# Covering a strand-and-helix face of an archaeal Brix-domain protein

## The surface under the binder

The target was the probable Brix domain-containing ribosomal biogenesis protein from Methanobrevibacter, possibly one domain of it. Proteins with this domain are known for their part in ribosome assembly. The binder, a 63-residue miniprotein, covers a face built from one helix, several strands and the loops beside them. Greasy side chains are exposed there, ringed by many lysines and arginines.

Target sequence: MLISTSRKPSQKTRKFCKVLARTTDSTSVNRGKMNMRELLLKALEVDEYNVAVVNEIKGNPSRISFYSNKGELLLTLLVGVTLENEKTNIAPSQLKMVSEVGELNVLSEILDFDLVDSAEDNYILIAKSEDSPARIQFINKFGDKLKFQINVKKIIEVSND

Starting design: SELEEMIEDITDELDDVGDIMEITGDSEYKEIIREELKALFREAFPDHAEEADRIIDDFFESQ

Backbone model:
């Protein structure tokens, strides 16, 4: 997946996108002055099927929208992020996904990961949360949970006729 | 000021939304994103929610 930002990203948003790329086997690119059409063309040039755009409010990542490389909206998440200085220790080519939240199973297809019933290490966990629809957690190759996580405040699915 | 920050953030969001609407032509995207942007900016800038709503509605009315 190709990951980018709004045009004037904060340092926090830039760091979030780098860590997200590392933990999801994705490529982060600087937005620069690219419009959405140019960004989607860049995804085509590097053979990426899907694009994530991270938008911010008050310098904080607040929305992640997932598009096909044709510009079709696939999913929008309203988010809060926890971002700490830490080594990720993820093996990106071996990532799996475990989901406790069925509405987000589509992320395995968007990110091109195997959706499995359980894993011991090196996986993304879509966890249930008491106060929100979901929490996206990252378990490294040693089986340790990263401090890096995404709190999903709202899931906006695209309705198919 | 907080108002200036809100206008900067909202302008950036609407630029991307406008580009995507021209690319996809998806009318359902318009309805979904219009209401979600209003909710986002109401939460982030509660003292300027009416101004944010007006800016967003004016954008979508002009499309």
């Amino acid at each position: 997946m190709l990951i980018s930002t709004s045009r004037k990203p904060s340092q926090k948003t830039r760091k979030f996108c780098k860590v997200l790329a590392r933990t999801t086997d994705s490529t982060s690119v600087n937005r620069g002055k690219m419009n959405m059409r140019e960004l989607l063309l860049k995804a085509l040039e590097v053979d990426e099927y899907n694009v994530a755009v991270v938008n911010e409010i008050k310098g904080n990542p607040s929305r992640i929208s997932f598009y096909s490389n044709k510009g079709e909206l696939l999913l929008t998440l309203l988010v809060g992020v926890t971002l700490e200085n830490e080594k990720t220790n993820i093996a990106p080519s071996q990532l799996k996904m475990v989901s406790e939240v069925g509405e987000l199973n589509v992320l395995s297809e968007i990110l091109d990961f195997d959706l499995v019933d359980s894993a011991e290490d090196n996986y993304i966990l879509i966890a249930k949360s008491e106060d929100s629809p979901a929490r996206i957690q990252f378990i490294n190759k040693f089986g340790d949970k990263l401090k890096f996580q995404i709190n999903v405040k709202k899931i906006i699915e695209v309705s198919n006729d | 000021s907080e108002l200036e920050e809100m206008i900067e953030d909202i302008t950036d969001e609407l630029d991307d939304v406008g580009d995507i609407m021209e690319i996809t032509g998806d009318s359902e995207y318009k309805e979904i994103i219009r209401e979600e942007l209003k909710a986002l900016f109401r939460e982030a800038f509660p003292d300027h929610a009416e101004e944010a709503d007006r800016i967003i509605d004016d954008f979508f009315e002009s499309q």

Two binder helices did most of the work. On helix 1, I20 and I23 packed against the target's M36, R37, L40 and Y67, while acidic residues faced its basic ones: E2 paired with K58, E13 with R63, D15 with R7 and D16 with R31. On helix 2, Y29 met L73, E36 paired with K154, and L40, F41 and A44 lay against I57.

The structures and the rankings below are all presumably sensible estimates from a prediction model; nothing here was measured. Each step started from the best design so far and was ranked against it by predicted binding.

## Around M36 and out to K154

Step 1 was I20K + E28Y. The pair ranked worse, so the starting design stayed in place. I20, on helix 1, had packed on the target's M36 and Y67; E28, on helix 2, had sat near D161, acid facing acid. Neither new side chain was placed with confidence. A likely cost was putting lysine's charge where a greasy side chain had met M36, though the two substitutions were not separated.

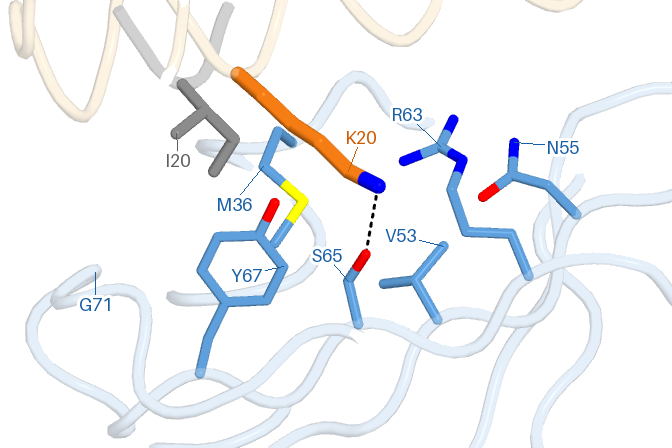
Close-up of I20K, with the old side chain gray, the new one orange and the target's residues, including M36 and Y67, in blue. These views use one predicted model apiece and draw its polar contacts as dashes; the text follows the consensus of the predictions, so the two can differ.

Step 2 tried E36D alone, on helix 2. It ranked about the same and was not carried forward. D36 kept everything E36 had, the salt bridge with K154 and the packing on K154 and I156. Both side chains are acidic, which probably explains the small effect.

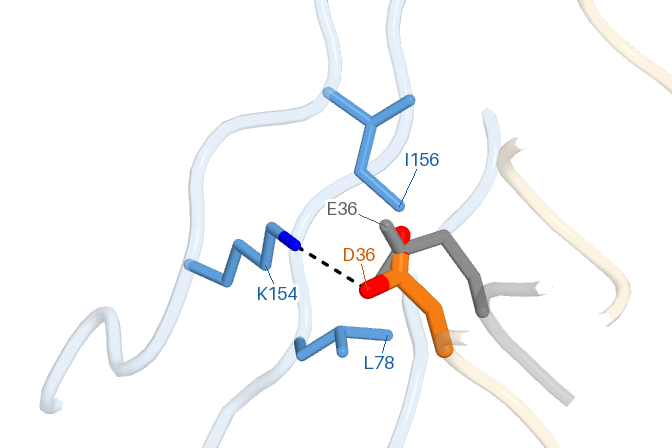
Close-up of E36D with the target's L78, K154 and I156.

Step 3 combined D12Y + I23N + Y29M, and this ranked worse; the starting design remained the best so far. On helix 1, D12 had only grazed the target's S6 and R7, whereas I23 had packed on M36, R37 and L40. On helix 2, Y29 had packed on L73. None of the three replacements settled into a reliable position. Polar asparagine is probably a poor match for the greasy surroundings of I23, but the blame cannot be divided.

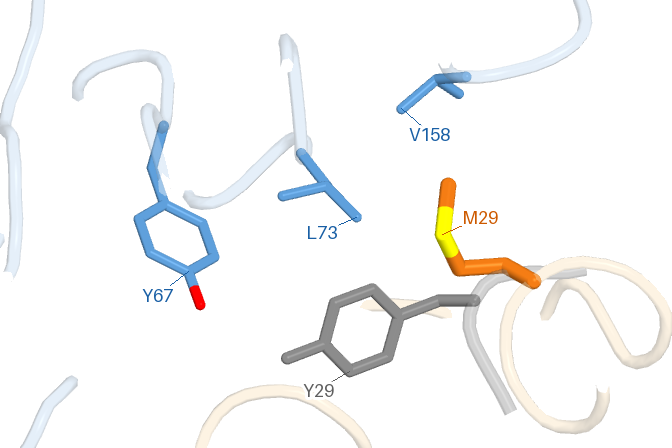
Close-up of Y29M, laid onto the earlier design's pose, with the target's Y67, L73 and V158.

## K58, R31 and I57

Step 4 joined E5D + D16L + A44L. It ranked far worse, and the starting design was kept. E5 had packed on K58, and D16 had paired with R31 while resting on M36, both from helix 1. On helix 2, A44 had packed on I57, its backbone hydrogen-bonded to K58. The prediction was unsure of all three new side chains. Leucine cannot form a salt bridge with R31, a plausible part of the loss.

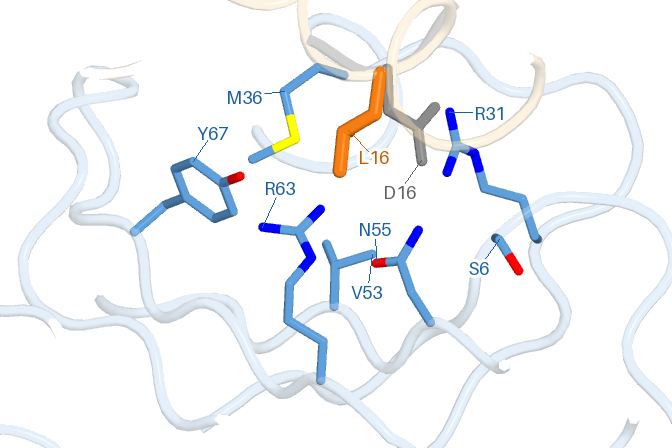
Close-up of D16L with the target's R31, M36 and neighboring residues.

Step 5 brought together Y29H + E36D + A44F, all on helix 2. This set ranked better and became the best design so far. H29 packed on V158 instead of L73, D36 still paired with K154 and touched I156, and F44 kept both the packing on I57 and the backbone hydrogen bond to K58. Nearby, the binder's E43 gained a salt bridge with K153. E36D had changed little by itself, but the contacts do not show which substitution, or which combination, made the difference.

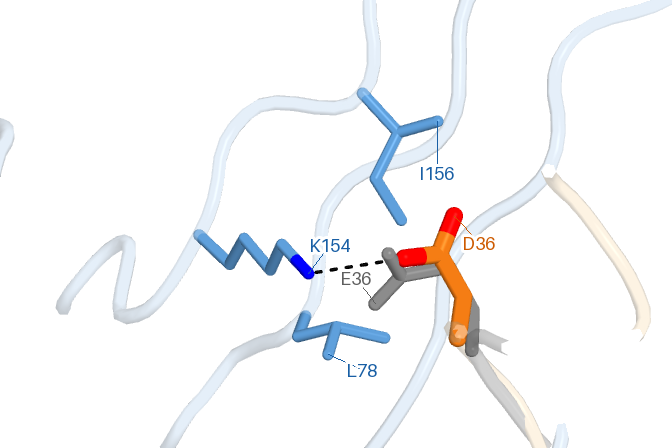
Close-up of E36D, here one of three substitutions, with the target's L78, K154 and I156.

Step 6 was D16Y alone, and it ranked far worse, leaving the step 5 design in place. D16 had joined a salt bridge with R31 to packing on M36; Y16 had no dependable placement. With nothing else changed, the loss belongs to this substitution. Tyrosine lacks the negative charge that suited R31, which is the likeliest reason.

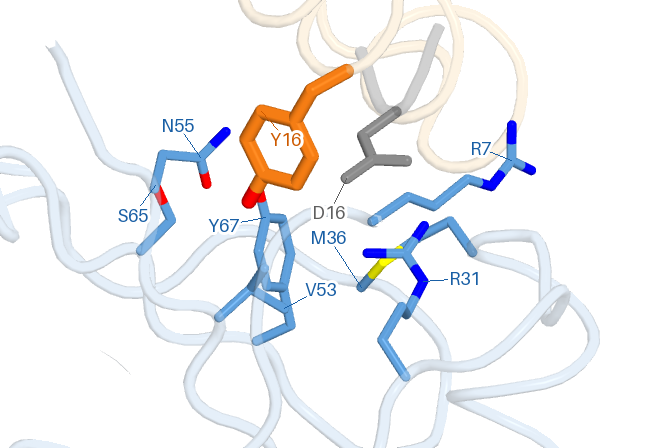
Close-up of D16Y with the target's R7, R31, M36 and neighboring residues.

## Along helix 1, from K58 to M36

Step 7 grouped E2Q + E13D + I20V, all on helix 1, and ranked worse; the step 5 design stood. D13 still packed on N55 and paired with R63, and V20 still packed on M36 and Y67. The visible change was at position 2, where E2 had paired with K58 and Q2 hardly met it. Losing that charge may have hurt, although the other two substitutions could have contributed.

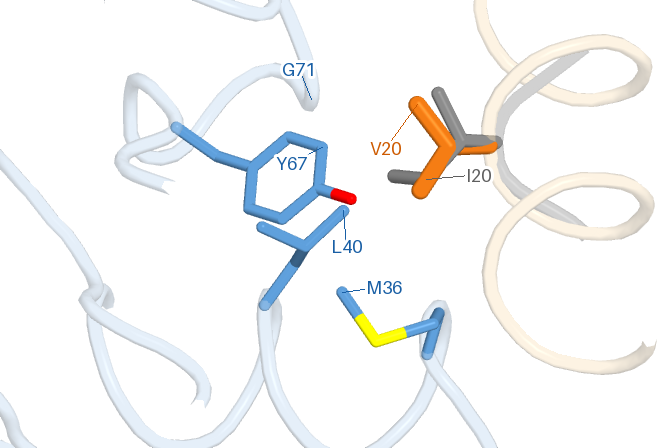
Close-up of I20V with the target's M36, L40, Y67 and G71.

Step 8 tested E5A alone. It ranked about the same and was not adopted. E5 had packed on the target's K58, and A5 made no lasting contact. The contact at this position was apparently worth little to the predicted binding.

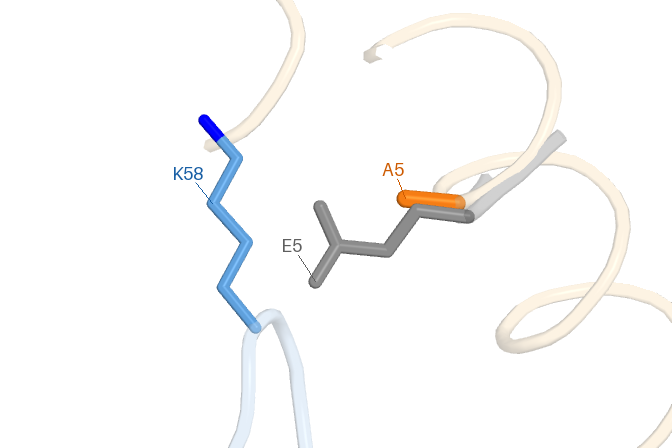
Close-up of E5A with the target's K58.

Step 9 paired I23R with L40V, which ranked far worse; the best design so far did not change. I23, on helix 1, had packed on the target's M36, R37 and L40. The binder's own L40, on helix 2, had packed on I57, R63 and L78. Neither replacement was positioned with confidence. Arginine probably fits badly beside the target's R37, since both are positive, but V40 may share the blame.

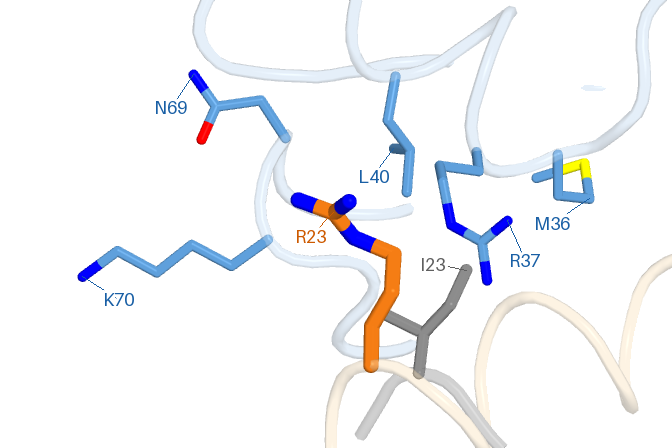
Close-up of I23R with the target's M36, R37, L40, N69 and K70.

Step 10 combined D16E + F44Y and ranked worse, so neither was kept. E16 held the salt bridge with R31 but lost D16's packing on M36. Y44 reached more of the target than F44, adding K58 and S62 to I57, and its backbone hydrogen bond to K58 remained. Elsewhere, D19 lost its hydrogen bond to the backbone of M36 and T24 its packing on G71. The weaker hold around M36 may explain the result better than anything at position 44.

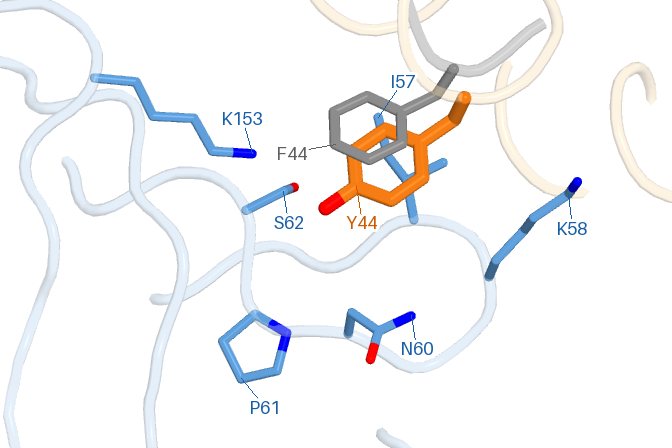
Close-up of F44Y with the target's I57, K58, S62, K153 and neighboring residues.

Step 11 returned to position 5 with E5D alone. This ranked about the same, and the step 5 design was retained. D5 lost the packing on K58, and E2 lost its salt bridge with K58 as well. Why losing both cost so little is not clear from the contacts.

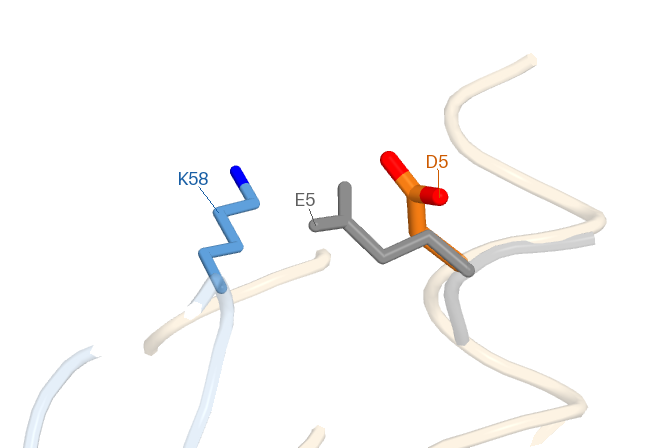
Close-up of E5D with the target's K58.

## N55, E56 and I57

Step 12 joined E13K, on helix 1, to F41Y, on helix 2. The pair ranked far better and became the best design so far. E13 had packed on N55 and paired with R63; K13 kept N55, gave up R63 and formed a hydrogen bond to the backbone of E56. Y41 packed on I57 just as F41 had. D16 gained a salt bridge with R7 and L40 gained packing on S62, while E2, E5 and D9 lost contacts with K58. A positive side chain may suit the neighborhood of acidic E56, but this step alone could not separate the two substitutions.

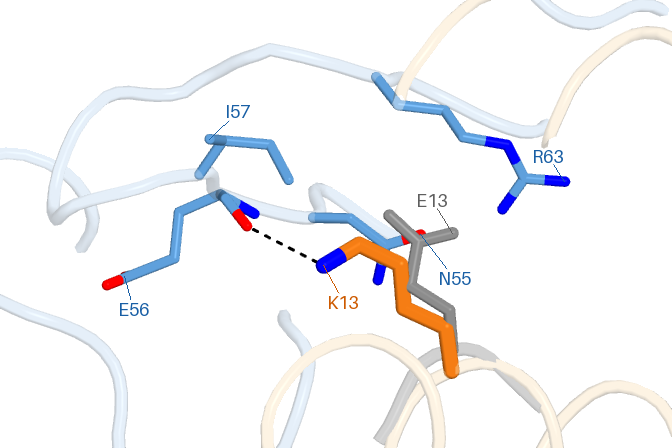
Close-up of E13K with the target's N55, E56, I57 and R63.

Step 13 was F44A, which put the starting design's alanine back at position 44 of helix 2. It ranked better and was carried forward. F44 had packed on I57 and S62, with a backbone hydrogen bond to K58; A44 kept only I57. Fewer contacts thus came with a better ranking, perhaps because the large aromatic ring was more bulk than this spot needed.

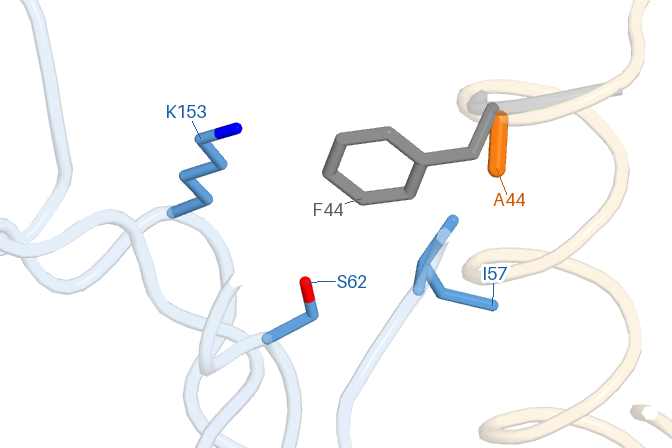
Close-up of F44A with the target's I57, S62 and K153.

Step 14 combined D9E + I32M + F45Y and ranked about the same, so the step 13 design stayed. On helix 1, E9 packed on I57 and hydrogen-bonded to the backbone of K58, where D9 had made only slight contact. On helix 2, M32 packed on I156, which I32 had merely brushed. Y45, in the loop after it, matched F45 on I57 and K58. Against these gains, K13 lost its contacts with N55 and E56, and H29 lost L73. Gains and losses may have roughly cancelled.

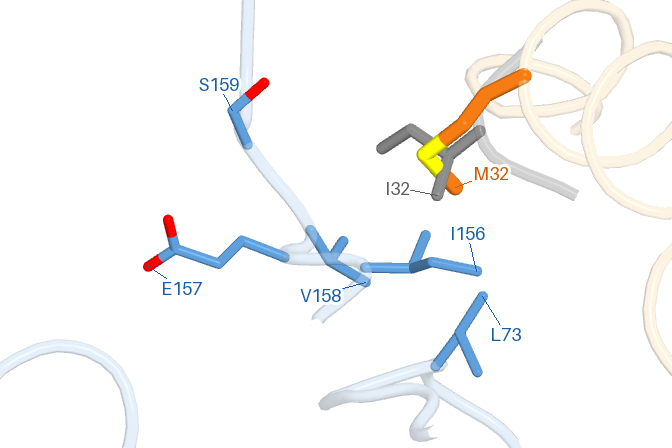
Close-up of I32M with the target's L73, I156, E157, V158 and S159.

Step 15 paired D9E with K13E, both on helix 1. It ranked worse, and the step 13 design was kept. E9 gained I57 and the backbone of K58 but sat close to E56, another acid. E13 held N55 and paired with R63, while the binder's D36 lost its own salt bridge with R63. H29 and I33 also lost their packing on L73. Competition between two binder acids for one arginine is a possible reason.

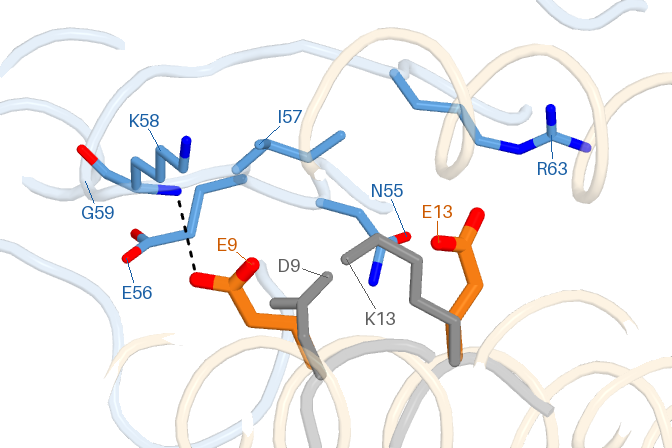
Close-up of D9E + K13E with the target's N55, E56, I57, K58, G59 and R63.

Step 16 put K13E together with I32M, and the result ranked far worse; nothing was carried forward. E13 again paired with R63 as D36 let go of it, and H29 and I33 again lost L73. M32's packing on I156 evidently did not make up for the rest.

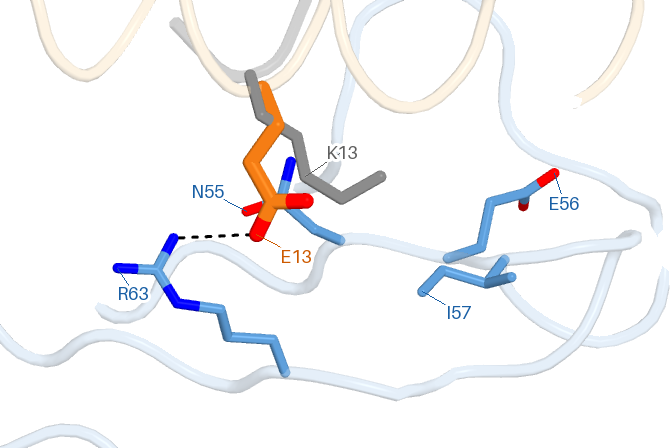
Close-up of K13E, made alongside I32M, with the target's N55, E56, I57 and R63.

Step 17 made K13E alone. It too ranked far worse, leaving the step 13 design as the best. E13 exchanged the hydrogen bond to the backbone of E56 for a salt bridge with R63, D9 now lay uncomfortably near E56, and the contacts of D36 with R63 and of H29 and I33 with L73 were lost. One substitution accounts for all of this, so lysine at 13 matters in this design. Extra negative charge near E56 is a likely reason.

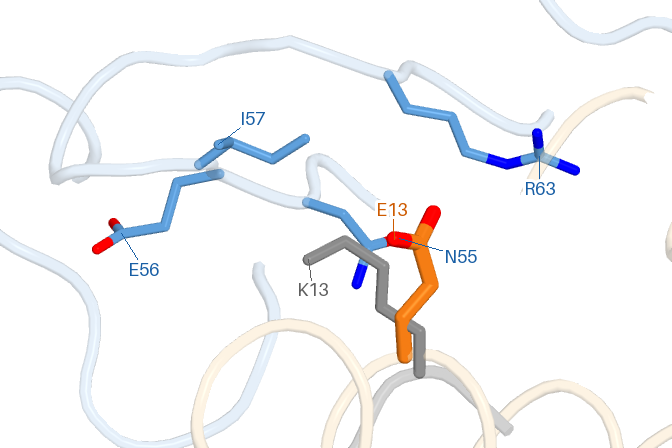
Close-up of K13E, made alone, with the target's N55, E56, I57 and R63.

## What this surface wants from a binder

The best design overall came from step 13. It differs from the starting design by E13K + Y29H + E36D + F41Y and ranked far better than it.

Final design: SELEEMIEDITDKLDDVGDIMEITGDSEHKEIIREDLKALYREAFPDHAEEADRIIDDFFESQ

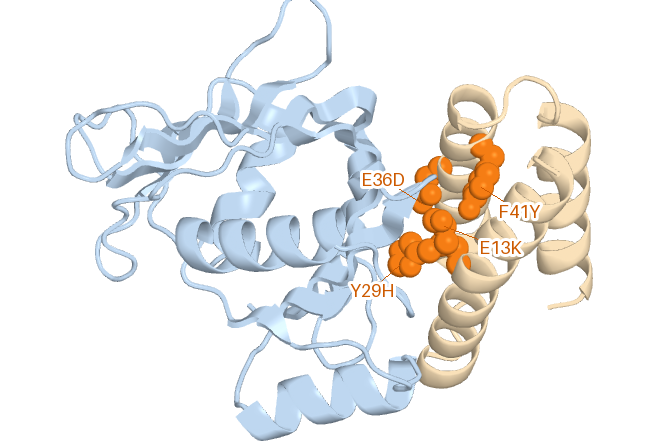
The whole final complex, target pale blue and binder pale orange, with the side chains that differ from the start as orange spheres.

The predictions favor a greasy center with well-placed charges around it. Binder positions 20 and 23 face the target's M36, and L40 lies over I57 and L78. Isoleucine at the first two and leucine at the third remain the best choices seen. Polar or charged replacements at 20 and 23 appeared only in sets that lost ground, as did valine at 20 and 40, so the cost of each is unproven.

Position 16 asks for a short acid, aspartate, to pair with R31 and rest on M36. Tyrosine failed there by itself, and leucine and glutamate each belonged to a losing set. Position 13 favors lysine, which meets N55 and the backbone of E56; going back to glutamate alone was predicted to be very costly, even though it gained a salt bridge with R63. A new salt bridge is therefore no guarantee of a better design.

Position 36 accepts either acid. Position 44 does well with small alanine in the final setting, while larger side chains gave mixed results in combination. Position 5 tolerates change. Histidine at 29 and tyrosine at 41 arrived in winning sets, but neither was tested alone, so their share of the gain remains open.